# Recognising an acidic, proline-rich loop surface with an antibody Fv

The target offers an awkward mix of chemistry. Acidic side chains line much of the site, greasy and proline-rich patches lie between them, and a few lysines sit at the edge. An antibody must balance the charge, cover the greasy spots and reach the exposed loop backbone, all at once.

The target is a TRASH domain-containing protein from Ignavibacteria. Every structure and outcome below is computed, not measured, so each statement about binding is a prediction from a model.

Target sequence: MVDNEPVNTFCPVSGEEIDPEITATYNGKTYALCCKSCLKKFNKDPEKYVSKLSEDGKSLKKNIQQ

Starting design, heavy and light chains: VH: QVQLVQSGAEVKKPGSSVKVSCKASGGSINKQSLSWVRQAPGQGLEWMGWILLRRRLINYAQKFQGRVIITADESSNTAYMELNSLKSEDTAVYYCAKYIYTEIEYKGKKHRIPKHIWGQGTMVTVSS VL: DIVLTQTPLSLPVSLGDQASISCRSSQSYPEDFGNNNAHWYLQKPGQSPKLLIYKDSIRLSGVPDRFSGSGSGTDFTLKISRVEAEDLGVYFCSQELVEARWTFGAGTKLELK

In silico complex, binder last:
């Protein structure tokens, strides 16, 4: 249960708050998205979206978004 | 289901502080964000910030940064908003609003969407 | 920052009228995430806001089909085909932004003539 907690707080596709029931596993980590549409986008290119997360996963990277 | 009950109305003098509580029942306050939103009489809605207790994250609207403190207590299932250095323009109804997920049916399929449930509001009047 | 501009601010109607409320956002892509949807709330006197329309056009359970919403680019519209007394109140559009920040239009008061 604890190991299944999503790494992220915000959807790396939309920037919105995650739905903890909408998840994907990538490189041994669980990520959550805000909706099924975002899940489809994430699964097409997970590394693209994972790269938008901060190191601890709690927020989105601000250096990329300036 | 999930319900939010806020503390009662308050009358405050300029320069003082107010702390409004928001107690949740039927669900935990710690898994999804809880926002504070205010509405001055005859005016629109103004988002003040949110807390996500499980992640120990807080985000404030720029307008309120430095004057607002949002906290939560998991054991009492209660969130708090404290607004300092009150002015007459802070007279408003203060709402807590909690993010939850609900199922709807759209175009013949079930969808899980986020929505906010709202507390009843707390009137804070700032007057000399 | 995104500003939502609602028009009109006051909309006097007779019962049975068709009503149309507009909301425009100041930007198409309010950061790098492309969230160009609006939500619609109704606030009746003495009550907290209630969500009617999610992401432009999706009605919540219990919302009558006389309510319809649409969006294109930065322009969003809420229509009521035949206004009933329970529809009176203030309508707000809103957007949820990056990291769950939240913005609202100024509101449109739907009221009897």
């Amino acid at each position: 249960m604890v190991d299944n907690e999503p790494v992220n707080t915000f959807c790396p596709v939309s920037g919105e708050e995650i739905d903890p029931e909408i998840t994907a596993t990538y490189n041994g980590k669980t990520y959550a998205l805000c909706c099924k549409s975002c899940l489809k986008k994430f699964n097409k290119d997970p590394e693209k979206y994972v790269s938008k997360l901060s190191e601890d996963g709690k927020s989105l990277k601000k250096n990329i978004q300036q | 289901q999930v319900q939010l009950v806020q503390s009662g109305a308050e009358v405050k003098k300029p320069g003082s502080s107010v702390k409004v509580s928001c107690k949740a029942s039927g669900g935990s306050i710690n898994k999804q964000s809880l926002s504070w939103v205010r509405q001055a009489p005859g005016q629109g809605l103004e988002w003040m910030g949110w807390i996500l207790l499980r992640r120990r994250l807080i985000n404030y609207a720029q307008k309120f940064q430095g004057r607002v403190i949002i906290t939560a207590d998991e054991s009492s299932n209660t969130a708090y908003m404290e607004l300092n250095s009150l002015k007459s323009e802070d007279t408003a109804v203060y709402y807590c609003a909690k993010y939850i997920y609900t199922e709807i049916e759209y175009k013949g399929k079930k969808h899980r969407i986020p929505k906010h449930i709202w507390g009843q509001g707390t009137m804070v009047t700032v007057s000399s | 920052d995104i500003v939502l501009t609602q028009t009109p601010l006051s909309l006097p109607v007779s019962l049975g009228d068709q009503a149309s409320i507009s909301c425009r956002s100041s930007q198409s892509y309010p950061e790098d995430f492309g969230n160009n949807n609006a939500h619609w709330y109704l606030q009746k006197p003495g009550q907290s806001p209630k969500l009617l329309i999610y992401k432009d056009s999706i009605r919540l359970s219990g919302v009558p089909d006389r309510f319809s919403g649409s969006g294109s680019g930065t322009d969003f519209t809420l229509k009521i085909s035949r206004v009933e007394a329970e529809d009176l109140g203030v309508y707000f559009c809103s957007q949820e932004l990056v990291e769950a920040r939240w913005t609202f239009g100024a509101g449109t008061k739907l009221e009897l003539k």

Numbering is sequential along each chain. In the starting model, heavy-chain R54 pairs with target E5, heavy-chain R112 with target D19 and E21, and heavy-chain W50 covers target F10. Light-chain F33 lies against target P12, S14, G15 and L60. Each round is compared with the best design so far.

## Round 1: heavy-chain R112L

The mutation R112L is predicted to bind far more weakly, and the starting design stays in place. R112 sits in the third heavy-chain CDR loop, where it forms salt bridges with target D19 and E21. The model finds no reliable placement for L112, so its new contacts cannot be read. The likely reason is charge: leucine cannot pair with two acids.

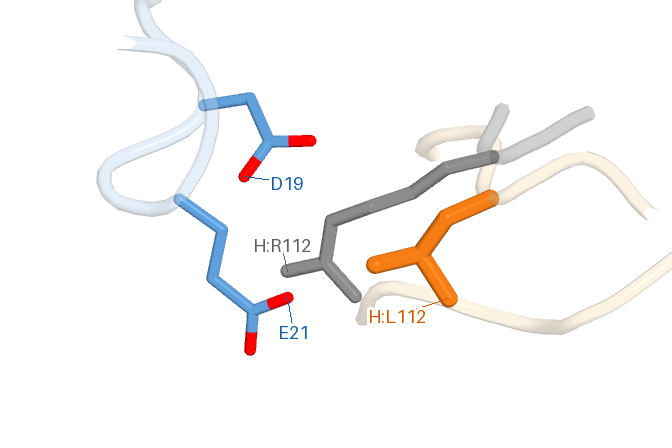
Heavy-chain R112L beside target D19 and E21, with the old side chain gray, the new one orange, target residues blue, and the variant laid onto the earlier pose. Dashes in these pictures mark polar contacts in a single prediction; a bond that most other predictions lack is treated as absent in the text.

## Round 2: heavy-chain I100V

The mutation I100V is predicted to be neutral, so it is not carried forward. This residue is in the same loop as R112, but neither isoleucine nor valine makes a steady contact with the target. The swap removes only a little greasy bulk, which probably matters little at a position that does not touch the partner.

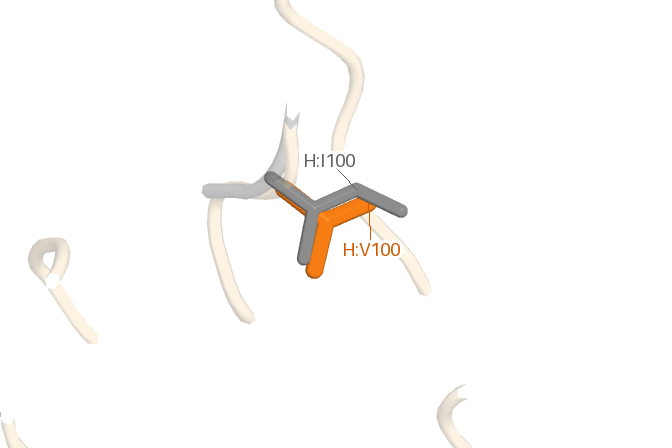
Heavy-chain I100V, with no target residue close enough to be drawn.

## Round 3: light-chain G34D and V98P

Together, G34D and V98P rank better, and the pair becomes the best design so far. D34, in the first light-chain CDR loop, gains a salt bridge with target K41 and a backbone-to-backbone hydrogen bond with V13, where G34 had no steady contact. In the third loop, P98 grazes G15 and L60 just as V98 did. The new charge pair with K41 may explain the gain, though the mutations are not separated here.

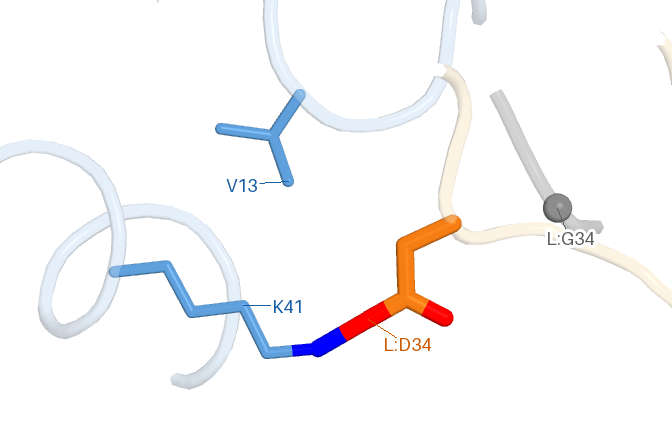
Light-chain G34D beside target V13 and K41.

## Round 4: light-chain K55H and E99I

The pair K55H and E99I is inferior by a wide margin and is dropped. K55, in the second light-chain loop, gives up a salt bridge with target E16 for a hydrogen bond. E99, in the third, had lain against F10 and L60 and hydrogen-bonded to the backbone of G15 and L60; I99 only brushes F10. Light-chain N35 also loses its contacts with E16. Lost polar contacts probably contribute, but the round cannot say which mutation costs more.

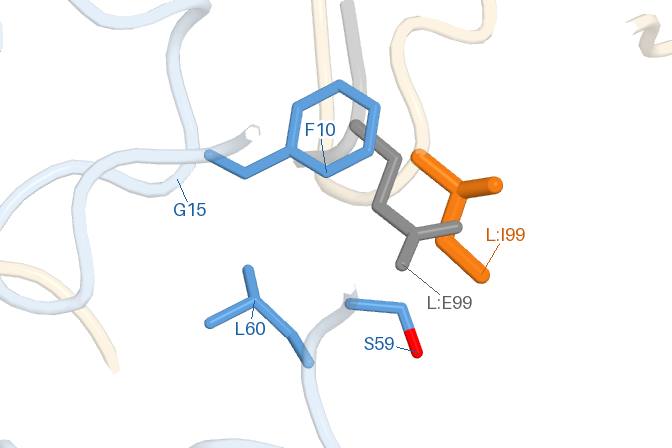
Light-chain E99I beside target F10, G15, S59 and L60.

## Round 5: heavy-chain Y99G and light-chain P98V

Y99G with P98V ranks about the same, so the best design so far is kept. Heavy-chain Y99, in the third CDR loop, rests against target E17, and G99 loses that contact. Light-chain V98, a return to the starting residue, touches G15 and L60 as lightly as P98 does. Light-chain F33 also picks up V13. Perhaps an uncharged ring against an acid adds little, although opposing effects of the two mutations could also cancel.

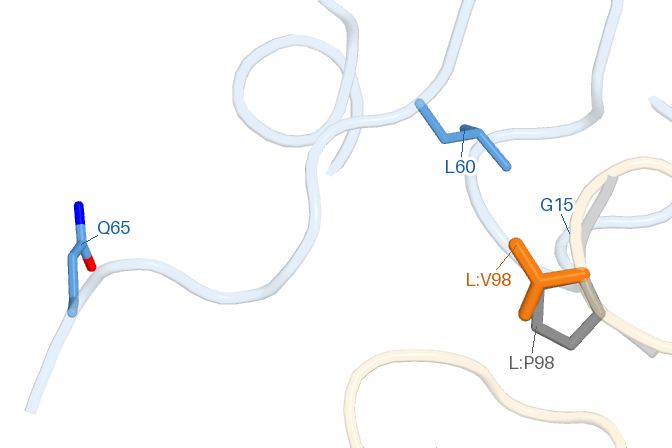
Light-chain P98V beside target G15, L60 and Q65.

## Round 6: heavy-chain R55I and light-chain N35K

The pair R55I and N35K is predicted to be strongly deleterious, and neither mutation is kept. Heavy-chain R55, in the second CDR loop, has a salt bridge with target E5, a hydrogen bond to T9, and others to the backbone of P6, V7 and N8. Light-chain N35 hydrogen-bonds to E16. Neither replacement has a trustworthy modelled position. Isoleucine cannot supply arginine's charge or hydrogen bonds, a plausible part of the loss, but the share due to N35K is unknown.

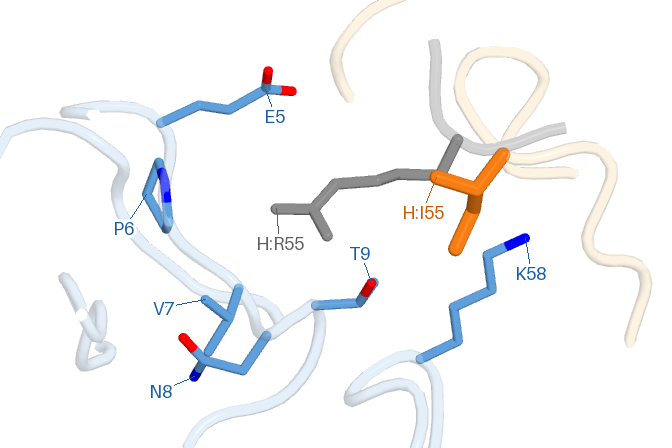
Heavy-chain R55I beside target E5, P6, V7, N8, T9 and K58.

## Round 7: light-chain L97D

On its own, L97D ranks far worse, and the best design so far is unchanged. L97 is in the third light-chain loop and only skims target G15, while D97 has no dependable placement. So slight a contact does not account for so large a drop. Putting a charge where a greasy side chain sat may disturb the loop itself, but the contacts do not show this.

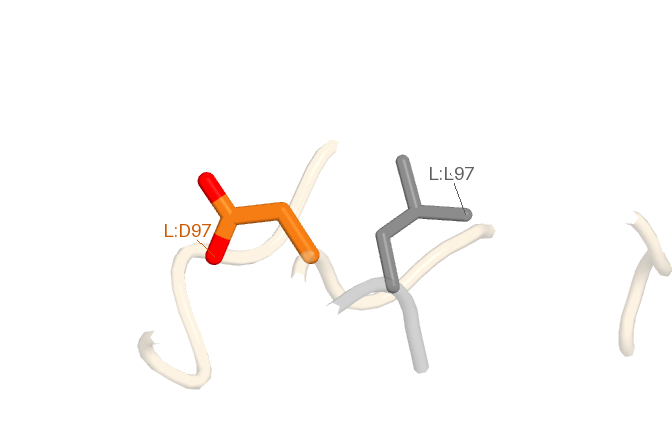
Light-chain L97D, with no target residue close enough to be drawn.

## Round 8: light-chain D34R and P98Q

D34R and P98Q together are predicted to bind more weakly, so D34 and P98 remain. R34 loses the salt bridge with target K41 and the backbone link to V13, and lies against S14 instead. Q98 gains contact with L60. Elsewhere, light-chain D32 loses its backbone hydrogen bond to K52, F33 its contact with P12, and N35 its hydrogen bond to E16. An arginine facing a lysine is a likely source of repulsion, though P98Q could also contribute.

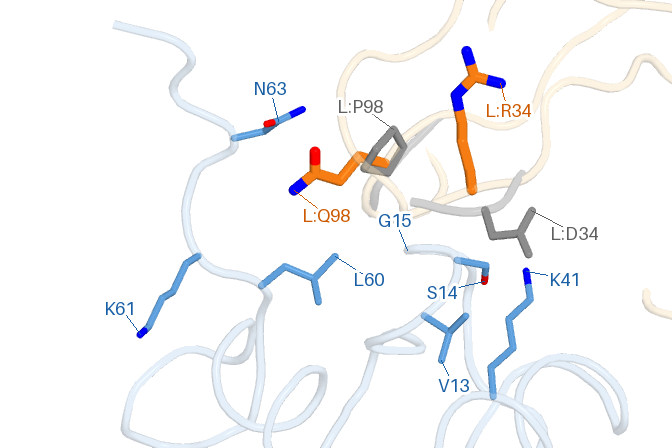
Light-chain D34R and P98Q beside target V13, S14, G15, K41, L60, K61 and N63.

## Round 9: heavy-chain Y99R

The single mutation Y99R is superior by the score and becomes the best design so far. R99 stays against target E17, as Y99 did, and adds a salt bridge with it. On the light chain, Y29 gains a hydrogen bond to the backbone of S14, and E96 gains contact with E16 and a hydrogen bond to the backbone of E17. Opposite charge at E17 is the simplest explanation for the improvement.

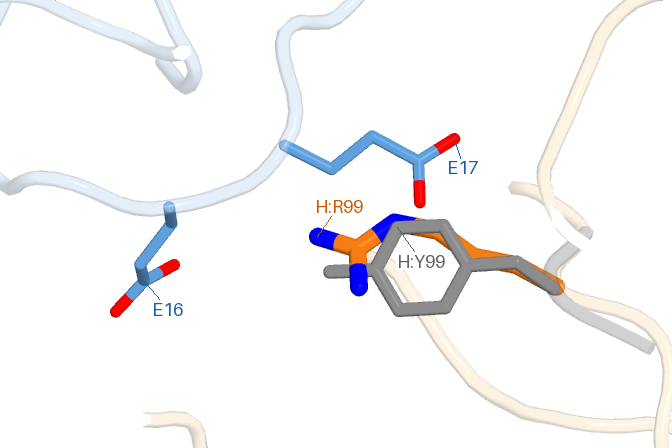
Heavy-chain Y99R beside target E16 and E17.

## Round 10: heavy-chain S33K

S33K ranks worse, and S33 stays. In the first heavy-chain loop, S33 reaches target E17 with hydrogen bonds from both its backbone and its side chain. K33 keeps the backbone bond and trades the other for a salt bridge. R54 gains contact with E5, R99 a hydrogen bond to the backbone of E17, and Y101 contact with P20. The contacts alone would not predict a loss; crowding a second positive charge beside R99 is one possible cause.

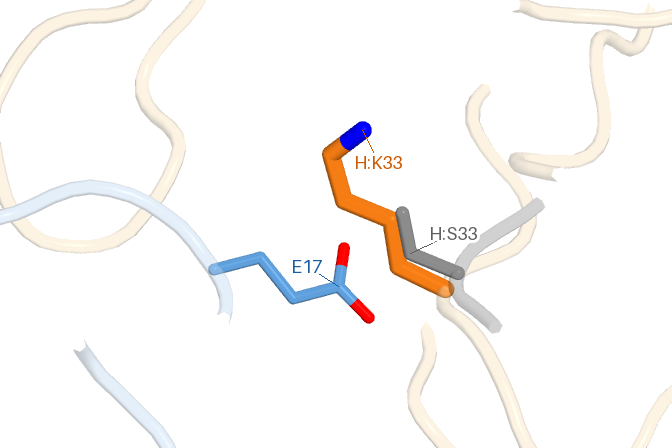
Heavy-chain S33K beside target E17.

## Round 11: heavy-chain R55F and light-chain E96D

R55F with E96D is predicted to be deleterious, and both original residues are retained. Heavy-chain F55 still lies against target T9, but the salt bridge with E5 and the hydrogen bonds to T9 and to the backbone of P6 and N8 are gone. Light-chain D96 remains an acid near E16, yet loses its contact there and its hydrogen bond to the backbone of E17. Light-chain E99 gains S59. As with R55I, losing arginine's polar reach may hurt, but again a light-chain mutation came with it.

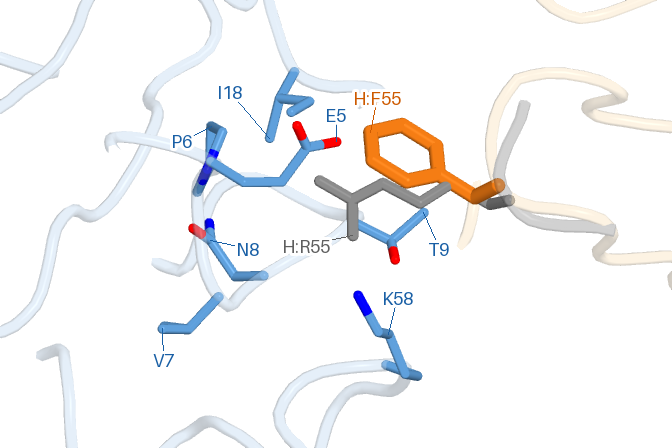
Heavy-chain R55F beside target E5, P6, V7, N8, T9, I18 and K58.

## Round 12: heavy-chain Y101F and light-chain Y29H

The combination of Y101F and Y29H is predicted to bind more tightly and is carried forward as the best design so far. Heavy-chain F101, in the third CDR loop, loses the hydrogen bond to the backbone of target I18, keeps its contact with D19 and adds P20. Light-chain H29 drops the bond to S14, and N35 loses E16. Light-chain A100 now touches F10 and forms a backbone-to-backbone hydrogen bond with G15. A greasy ring suits proline, which may help, but neither mutation can claim the gain alone.

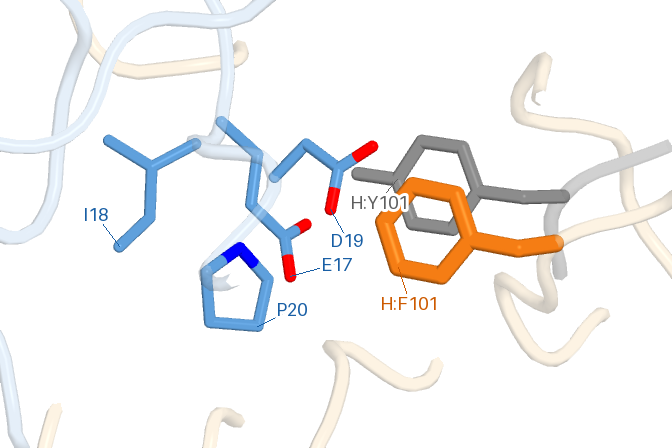
Heavy-chain Y101F beside target E17, I18, D19 and P20.

## Round 13: light-chain F33L

F33L alone is inferior by the score, so F33 is kept. In the first light-chain loop, the phenylalanine covers target P12, S14, G15, K52 and L60; L33 has no steady contact. E99 gains a hydrogen bond to the backbone of L60, evidently without making up the difference. Leucine is smaller and lacks the flat ring, which probably leaves this patch poorly covered.

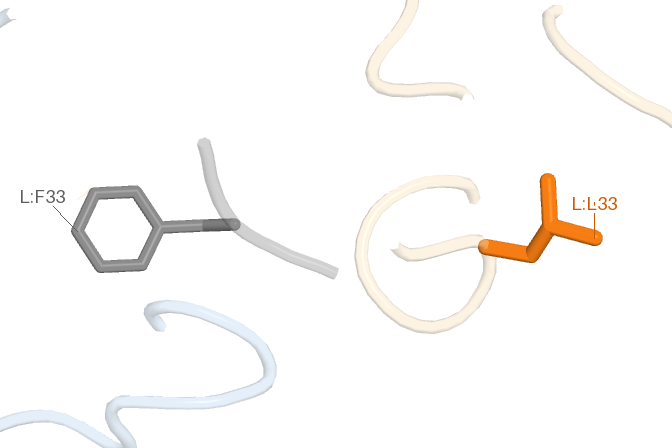
Light-chain F33L, with the old binder laid onto the new pose and no target residue close enough to be drawn.

## Round 14: heavy-chain F101K and light-chain A100H

F101K and A100H together rank far worse and are rejected. Heavy-chain K101 gains a salt bridge with target D19 and a hydrogen bond to the backbone of C34, but loses P20. Light-chain H100 merely grazes F10, G15 and E17, without A100's backbone bond to G15. Heavy-chain R99 gains E16, while R112 loses contact with E21, F33 with K52 and E96 with E16. The bulkier histidine may not fit where alanine did, though F101K could be equally to blame.

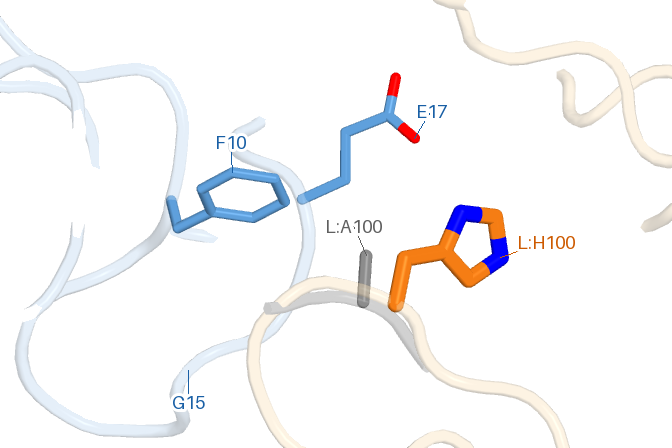
Light-chain A100H beside target F10, G15 and E17.

## Round 15: heavy-chain Q32N and R99A

Q32N with R99A is predicted to bind more weakly, and the best design so far stands. A99 loses the salt bridge with target E17 and hardly meets it. In the first heavy-chain loop, N32 still skims E17 but no longer reaches P20. F101 shifts contact from P20 to I18, and light-chain F33 loses K52. Removing the charge opposite E17 is the likelier cause, with some doubt because Q32N came along.

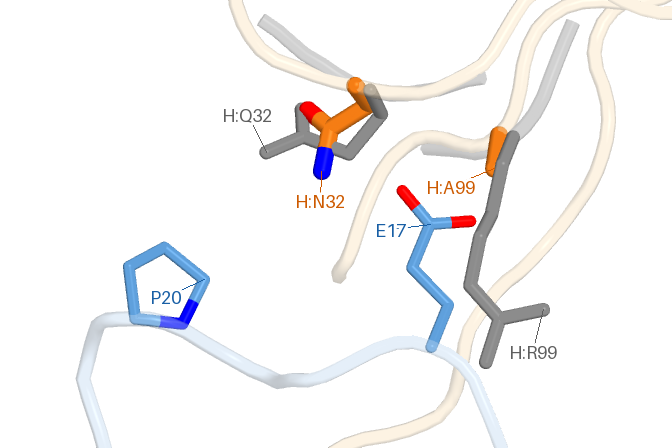
Heavy-chain R99A and Q32N beside target E17 and P20.

## The final design

The overall best is the design from round 12, which ranks far better than the start. It carries heavy-chain Y99R and Y101F and light-chain Y29H, G34D and V98P. Confidence in its modelled interface is moderate.

Final design, heavy and light chains: VH: QVQLVQSGAEVKKPGSSVKVSCKASGGSINKQSLSWVRQAPGQGLEWMGWILLRRRLINYAQKFQGRVIITADESSNTAYMELNSLKSEDTAVYYCAKRIFTEIEYKGKKHRIPKHIWGQGTMVTVSS VL: DIVLTQTPLSLPVSLGDQASISCRSSQSHPEDFDNNNAHWYLQKPGQSPKLLIYKDSIRLSGVPDRFSGSGSGTDFTLKISRVEAEDLGVYFCSQELPEARWTFGAGTKLELK

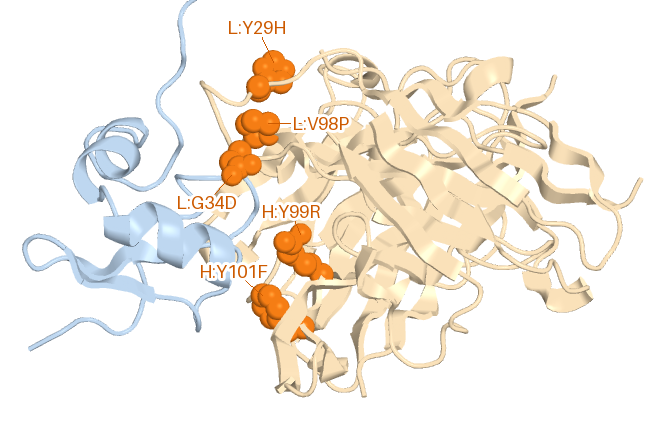
The whole final complex, with the target pale blue, the binder pale orange, and side chains that differ from the start shown as orange spheres.

## What this target wants from a binder

The predictions favor positive charge from the heavy chain against the target's acids. Arginine at 112 answers D19 and E21, and arginine at 99 answers E17. Arginine at 55 serves E5 and the neighbouring backbone, though both of its replacements were tested alongside light-chain mutations. More charge is not always better: at heavy-chain 33, small, polar serine outranks lysine.

Greasy patches call for rings. Light-chain 33 favors phenylalanine over leucine, and heavy-chain 101 appears to favor an aromatic residue, ideally one that reaches P20.

On the light chain, an acid at 34 suits K41, while arginine there is best avoided. Glutamate at 99 and small alanine at 100 look worth keeping. These three lessons rest on paired mutations and stay tentative. An acid at light-chain 97 is clearly disfavored, for reasons the contacts leave open. Heavy-chain 100 tolerates isoleucine or valine, so effort is better spent elsewhere.